Interviewer: The target is a DUF7718 domain-containing protein, possibly just one domain of it: MRITKERIWVHKNEVLDSIEVLEGNKIQFFSYTYKVLSEGSWVPLVRFDNWEIGPHFDKYDENGSLLEQKPCPKKSLKQVAGLVKEFRKNLLTMDISAL

The starting design is a 63-residue minibinder: QSRKSLADLFVEFLERRLGIDPNYRPSPPPPELHEIVRRHGGNPYDPEMERAVRALIERRRRQ

Co-folded model of the target and the binder:
């Protein structure tokens, strides 16, 4: 088994951080965390992982505290990155003042 | 009028895009990794949890 880490910049001050535990070519555990830079710290927004209860995503509040967990089928890093990028495109058509 | 956070908006996007499968049953993690995760509060970026996972990897290689 081995551990791999990666950071993908998806927007200004926004990253998708990856940690994977692999056995051969199989990902046994993963965590893909969408974070924003806030007041000098990276604050998690949503994390896709399977570390505790199998594949799910976690939602965080603005202070980085876990609010809820929702089961979802396993996603690859590429799939999660694609979802974040698609979301960012949708934000370009939204009223930004609602944020 | 309440403002939605970026996390709220992203979760709403995920729910529309992915749907929620009420029949989805996640597989349990391997017991050794599950115990390490439980002990360290489930934070994959905790350096002590990473150290424990690396130690497990080394033990399994030698077996």
């Amino acid at each position: 088994m081995r551990i791999t880490k990666e950071r993908i910049w998806v927007h200004k001050n926004e990253v998708l951080d990856s940690i994977e535990v692999l056995e051969g070519n199989k990902i046994q555990f993963f965590s893909y965390t969408y974070k924003v830079l806030s007041e000098g710290s990276w604050v998690p927004l949503v994390r896709f992982d399977n570390w505790e209860i199998g594949p799910h995503f976690d939602k965080y509040d603005e202070n980085g505290s876990l609010l809820e967990q929702k089961p979802c089928p396993k996603k690859s890093l590429k799939q999660v990155a694609g979802l974040v990028k698609e979301f960012r495109k949708n934000l370009l058509t939204m009223d930004i003042s609602a944020l | 009028q309440s403002r939605k956070s970026l996390a709220d908006l992203f979760v709403e996007f995920l729910e529309r895009r992915l749907g929620i499968d009420p029949n989805y049953r996640p597989s349990p993690p391997p017991p050794e990794l599950h115990e390490i995760v439980r002990r360290h509060g489930g934070n994959p970026y905790d350096p002590e949890m990473e150290r424990a996972v690396r130690a497990l990897i080394e033990r399994r290689r030698r077996q």

Where do they meet?

Designer: The binder's first helix lies against a hydrophobic patch around target F48, F57, L83 and F87. A long loop passes target P71, and the other two helices cover a surface including target I3, V21, F29 and W51. All structures here are modelled, and every effect on binding is a computed judgement of the interface, not a measurement.

Interviewer: Take K to Y at position 4 and D to Y at position 8. Binder K4 has no lasting contact, while D8 forms a salt bridge with target K59. Is this mutant a weaker or stronger partner?

Designer: Weaker, the prediction says, and with no reliable pose. Tyrosine cannot replace the charge of D8, which may contribute.

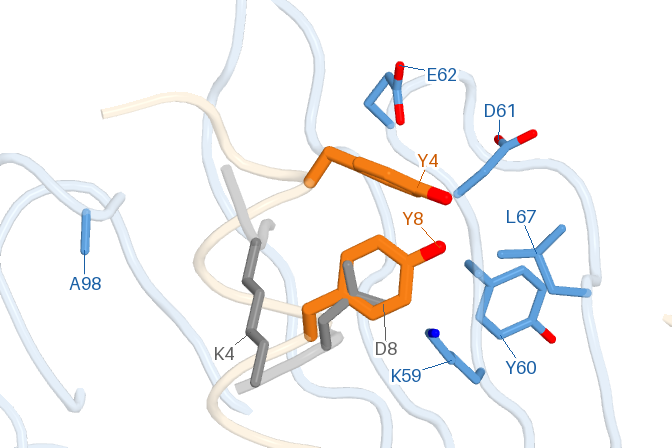
K to Y at position 4 and D to Y at position 8, overlaid on the earlier pose near target K59, with old side chains gray, new ones orange and target residues blue. Each close-up shows one of several predicted models, with close polar atoms joined by dashes; the description keeps to bonds found in a majority of the models.

Interviewer: Binder loop residue Y24 rests on target P71, C72 and P73, and H34 in helix 2 grazes target W51 and E52. Do Y to R at position 24 and H to N at position 34 favour binding or disfavour it?

Designer: Neither, by prediction. The mutant's placement is uncertain, so contacts cannot explain the tolerance.

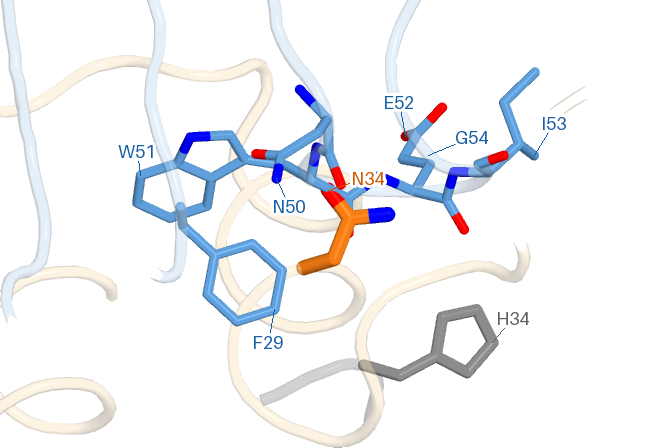
H to N at position 34, overlaid on the earlier pose near target W51 and E52.

Interviewer: Binder loop residue P44 touches target I19 and W51, and I57 in helix 3 touches target M1 and I3. Do P to F at position 44 and I to S at position 57 gain affinity?

Designer: No, predicted affinity is about unchanged. Without a dependable pose, I cannot tell whether both are harmless or one offsets the other. The start remains the best design so far.

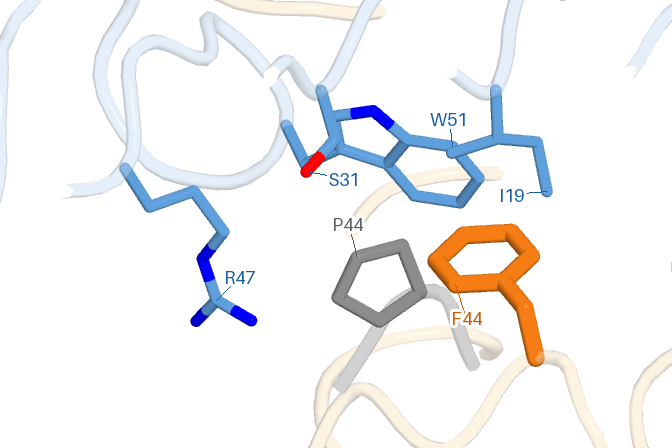
P to F at position 44, overlaid on the earlier pose near target I19 and W51.

Interviewer: Binder F13 lies against target L83, E86 and F87, and binder M49 against target W51. Are F to K at position 13 and M to L at position 49 likely to hurt?

Designer: Yes, they are predicted to. No clear pose emerges, but replacing an aromatic ring with a charge beside hydrophobic residues is a plausible cost.

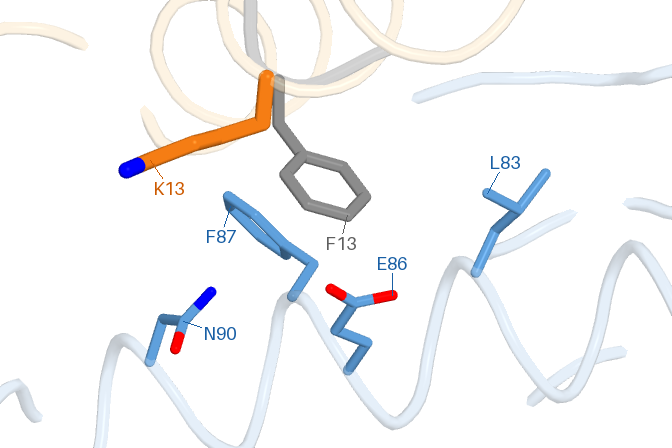
F to K at position 13, beside target L83, E86 and F87.

Interviewer: Consider Y to F at position 24 and Y to E at position 45. These loop tyrosines touch target P71 through P73 and target D17, respectively. A weaker or stronger partner?

Designer: Stronger in the model, making this the best design so far. Binder F24 keeps the same neighbours. E45 forms salt bridges with target K35 and R47 and a hydrogen bond to target T33. Those probably outweigh repulsion from target D17, though neither edit appears alone.

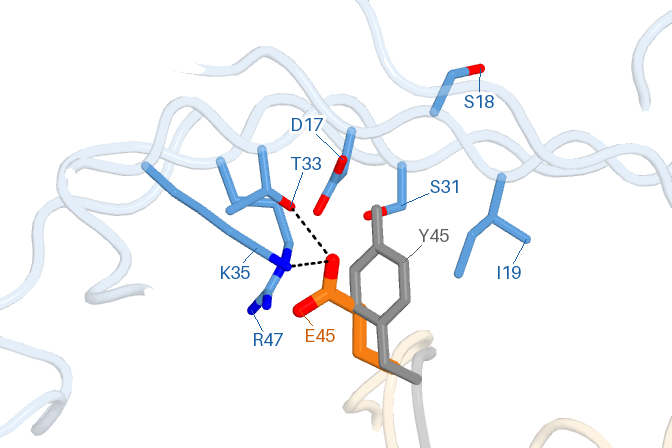
Y to E at position 45, among target D17, T33, K35 and R47.

Interviewer: On that design, loop residue P29 touches target F29, and V37 in helix 2 touches target F29, W51 and E52. Do P to V at position 29 and V to L at position 37 favour binding or disfavour it?

Designer: They are predicted to disfavour it. The mutant cannot be placed with confidence, so the cause stays open.

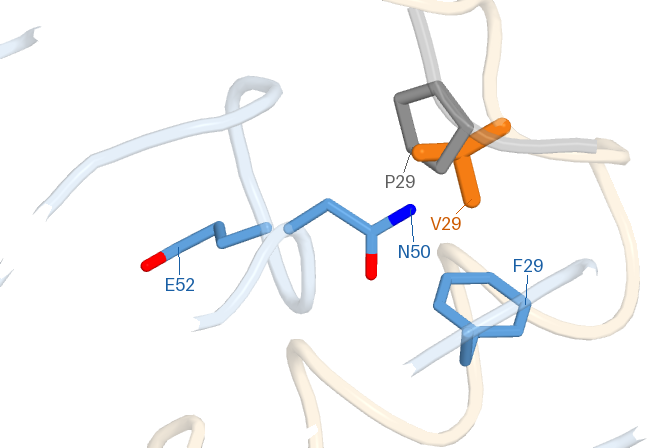
P to V at position 29, near target F29, N50 and E52.

Interviewer: Binder N43 brushes target R47, and E50 in helix 3 pairs with target K5. Do N to Y at position 43 and E to K at position 50 raise affinity?

Designer: No, predicted affinity falls. Binder Y43 finds no stable partner, and K50 rests on target I3 without the salt bridge. Reversing the charge beside a target lysine probably contributes.

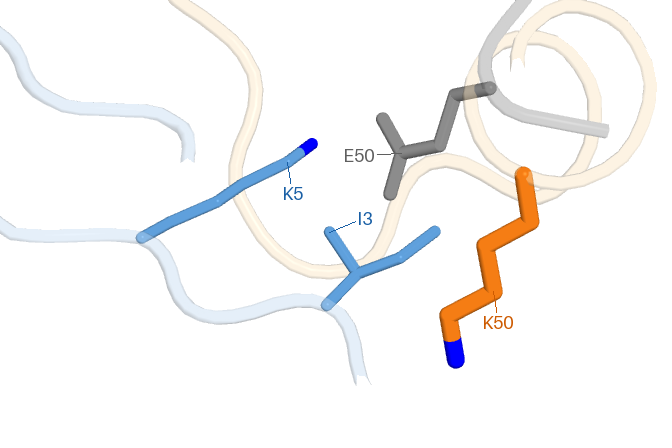
E to K at position 50, beside target I3 and K5.

Interviewer: Binder L6 touches target L45 and F87, and binder F24 covers target P71 through P73. Would L to P at position 6 and F to Q at position 24 hurt the interaction?

Designer: Yes, that is the prediction. Binder P6 still reaches target L45 and adds I96 and L99, but Q24 holds no steady contact. Losing the ring may loosen the loop, and proline may disturb helix 1.

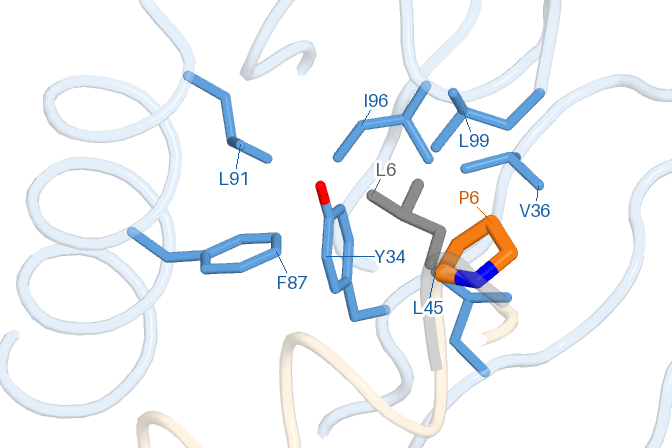
L to P at position 6, near target L45, F87, I96 and L99.

Interviewer: Binder P29 sits on target F29, while binder H34 skims target F29 and E52. With P to A at position 29 and H to L at position 34, is the mutant weaker or stronger?

Designer: Weaker, as modelled. Binder A29 retains target F29, and L34 only grazes target E52. Elsewhere, contacts with target Q28 and F48 disappear, suggesting a shifted fit.

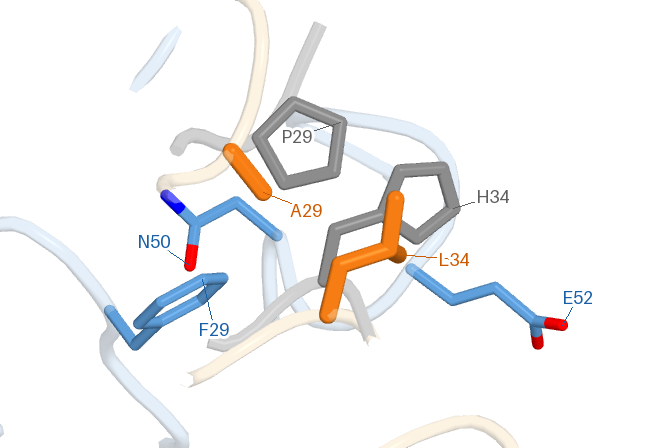
P to A at position 29 and H to L at position 34, near target F29 and E52.

Interviewer: Binder F10 nestles among target Y34, V46, F48, V84 and F87. Does F to I at position 10, with P to I at position 29 beside target F29, favour binding or disfavour it?

Designer: The prediction disfavours it. There is no trustworthy pose, but isoleucine may fill the pocket around position 10 less well than a broad ring.

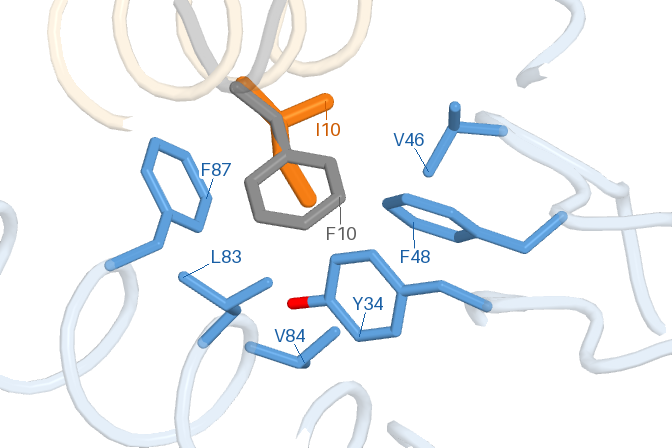
F to I at position 10, among target Y34, V46, F48 and F87.

Interviewer: Binder P28 has no regular partner, and P29 touches target F29. Do P to D at position 28 and P to V at position 29 gain affinity?

Designer: Yes, predicted affinity improves greatly, and this becomes the best design so far. Binder D28 forms a salt bridge with target K26, V29 keeps target F29, and binder D21 now meets target P71 and P73. The new charge pair may help, as may a loop freed of two rigid prolines, but the credit cannot be divided.

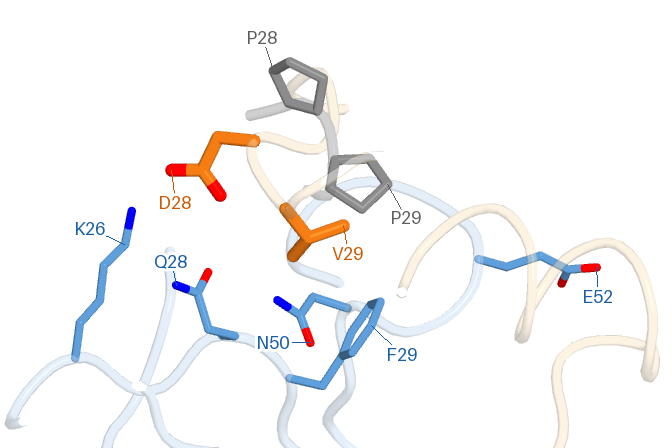
P to D at position 28 and P to V at position 29, near target K26 and F29.

Interviewer: In helix 1, L9 touches target F87, and L14 touches target F48, F57 and L83. Are L to Y at position 9 and L to Y at position 14 likely to hurt?

Designer: Yes, severely, by prediction. Both tyrosines reach additional residues, yet binder E15 stops packing against target K70. Bulky rings with polar tips may fit this hydrophobic face poorly despite touching more of it.

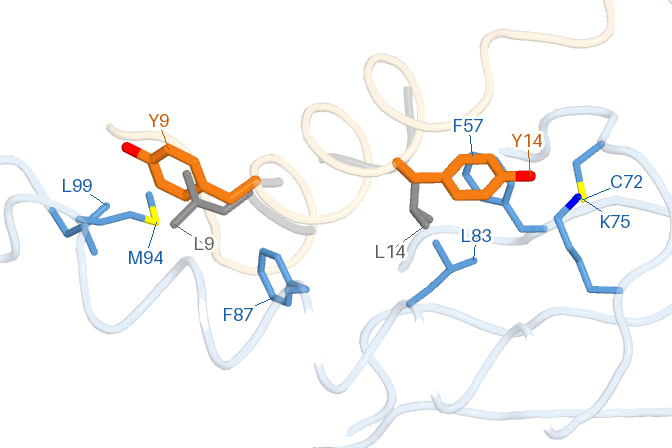
L to Y at positions 9 and 14, near target F57, L83 and F87.

Interviewer: Binder R17 forms a salt bridge with target E86, and L33 in helix 2 contacts target M1, V21, Q28 and F29. Do R to Y at position 17 and L to T at position 33 make a weaker or stronger partner?

Designer: Far weaker, the model suggests, with no settled pose. Losing a charge pair and shrinking a hydrophobic side chain could both matter.

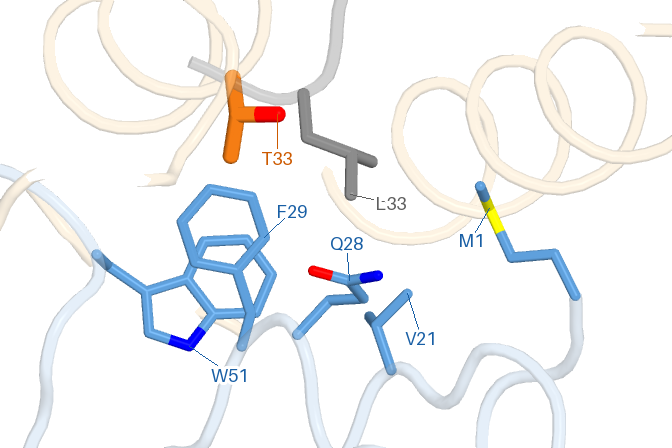
L to T at position 33, overlaid on the earlier pose near target M1, V21, Q28 and F29.

Interviewer: Binder D21 touches target P71 and P73, and E45 engages target T33, K35 and R47. Do D to S at position 21 and E to Y at position 45 favour binding or disfavour it?

Designer: They disfavour it, as computed. Binder S21 keeps only target P71. Y45 hydrogen-bonds to target T33 and the backbone of target D17 and S31, but that may not repay the lost salt bridges.

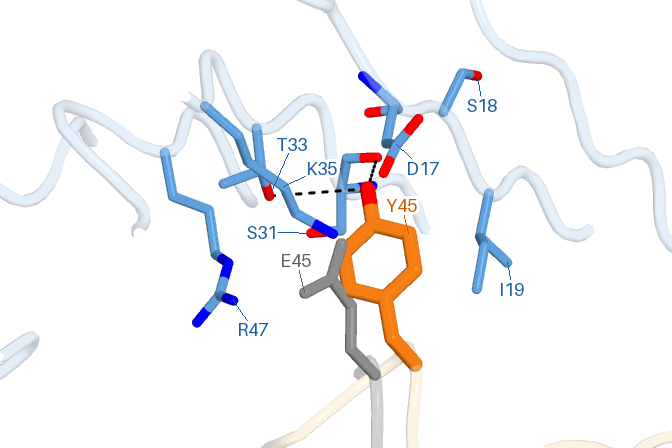
E to Y at position 45, among target D17, S31, T33, K35 and R47.

Interviewer: Starting from those same D21 and E45 contacts, does D to S at position 21 with E to L at position 45 improve affinity?

Designer: No, predicted affinity drops sharply, and the pose is uncertain. Since the previous mutant shares S21, leucine fares worse than tyrosine at 45, perhaps because its side chain offers neither charge nor hydrogen bonds.

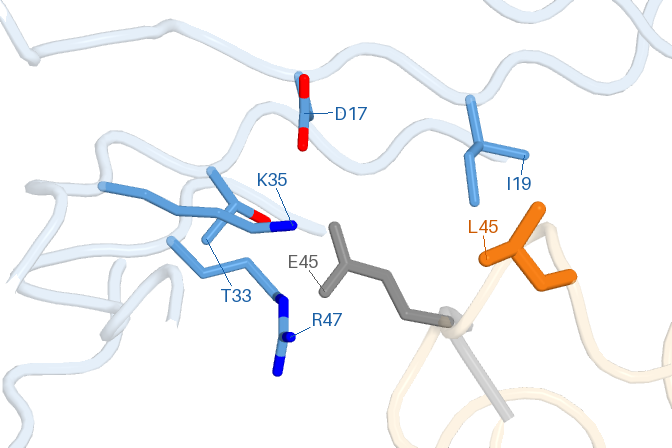
E to L at position 45, overlaid on the earlier pose near target T33, K35 and R47.

Interviewer: Binder L18 in helix 1 meets target K75 and L83, and V29 meets target F29. Would L to I at position 18 and V to A at position 29 hurt?

Designer: Yes, they are expected to. Both keep their partners, so those contacts do not explain it, although binder R25 loses touch with target P73.

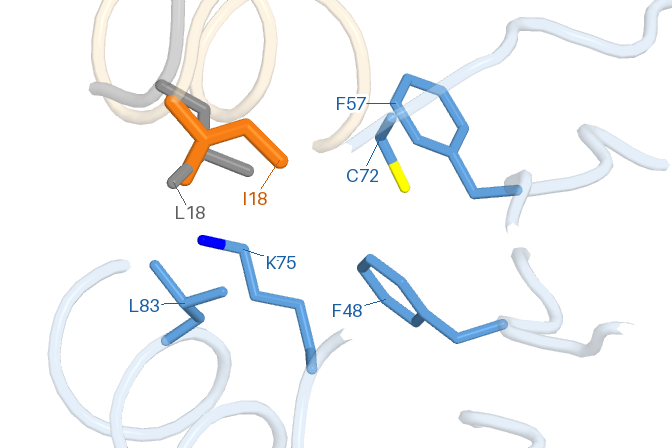
L to I at position 18, near target K75 and L83.

Interviewer: Take F to L at position 10, in the pocket lined by target F48 and V84, with V to A at position 29, against target F29. Weaker or stronger?

Designer: Much weaker, in the prediction. Binder L10 keeps target Y34, V46 and F87 but loses F48 and V84, while A29 has no consistent contact. Both smaller side chains probably leave gaps.

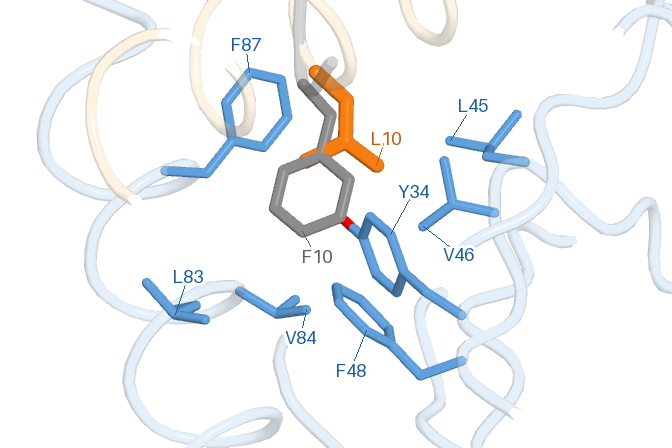
F to L at position 10, among target Y34, F48, V84 and F87.

Interviewer: Binder P44 now touches target S31, R47 and W51, and I57 touches target M1, R2 and I3. Do P to V at position 44 and I to Y at position 57 favour binding or disfavour it?

Designer: They strongly disfavour it in the model. Binder V44 shifts toward target I19 and F29, and Y57 meets target M1 and V21. Binder E45 loses its bonds to target T33 and R47, so valine may misalign its neighbour. Proline itself seems dispensable in some settings, given the earlier neutral mutant with F44.

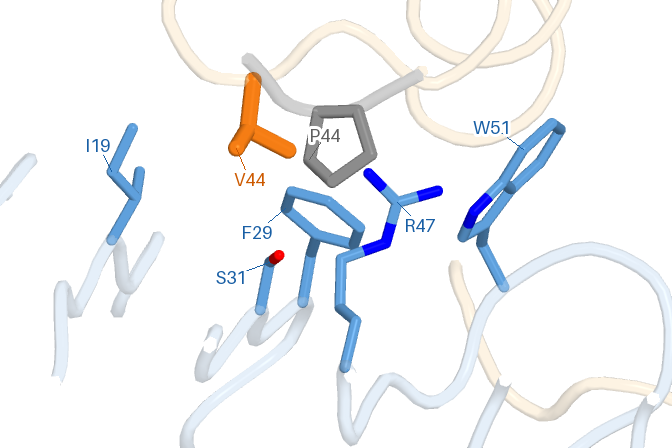
P to V at position 44, near target I19, F29, S31 and R47.

Interviewer: Binder V37 touches target F29, W51 and E52, and M49 in helix 3 touches target W51. Do V to L at position 37 and M to F at position 49 gain affinity?

Designer: Yes, predicted affinity improves, and both edits are kept. Binder L37 lies against target F29 and W51, F49 meets target F29, and binder H34 gains a hydrogen bond to target W51. Larger hydrophobic side chains may enclose these rings better. V29 and L37 fared poorly together earlier, so their surroundings seem to matter.

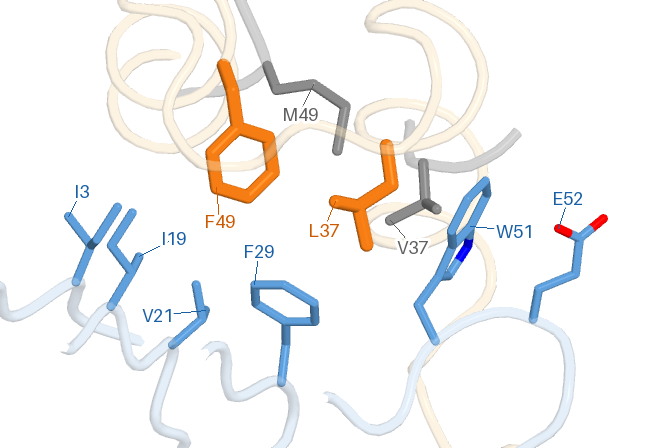
V to L at position 37 and M to F at position 49, near target F29 and W51.

Interviewer: Which design is best overall?

Designer: That one, carrying F24, D28, V29, L37, E45 and F49. It has a confidently modelled interface and is predicted to bind far better than the start: QSRKSLADLFVEFLERRLGIDPNFRPSDVPPELHEILRRHGGNPEDPEFERAVRALIERRRRQ

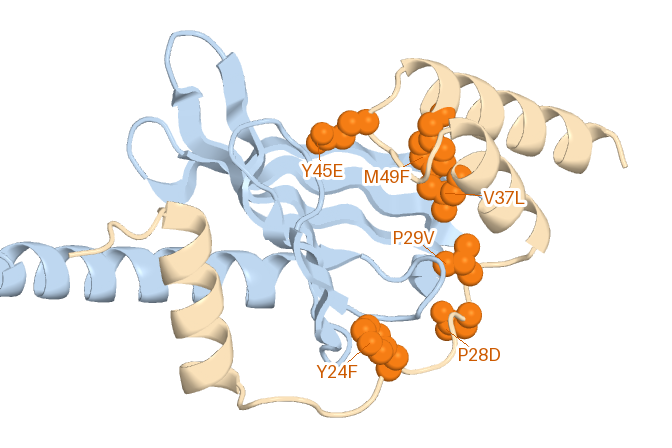
The final complex, with the target pale blue, the binder pale orange and side chains that differ from the start as orange spheres.

Interviewer: What does this target want from a binder?

Designer: The edits come in pairs, so single-position lessons are inferences. The predictions favour a hydrophobic first helix, with phenylalanines at 10 and 13 and leucines at 6, 9, 14 and 18. They also favour binder F24 against target P71, a leucine at 33, and binder V29, L37 and F49 around target F29.

Around that packing, they favour complementary charges: binder D8, R17 and E50 facing target K59, E86 and K5, respectively, and binder E45 facing target K35 and R47. Binder D28 belongs to the largest gain, though its salt bridge is absent from the final model.

They disfavour mutants that shrink F10, put tyrosines at 9 and 14, make the hydrophobic face of helix 1 polar, or remove those charge pairs, especially with leucine at 45.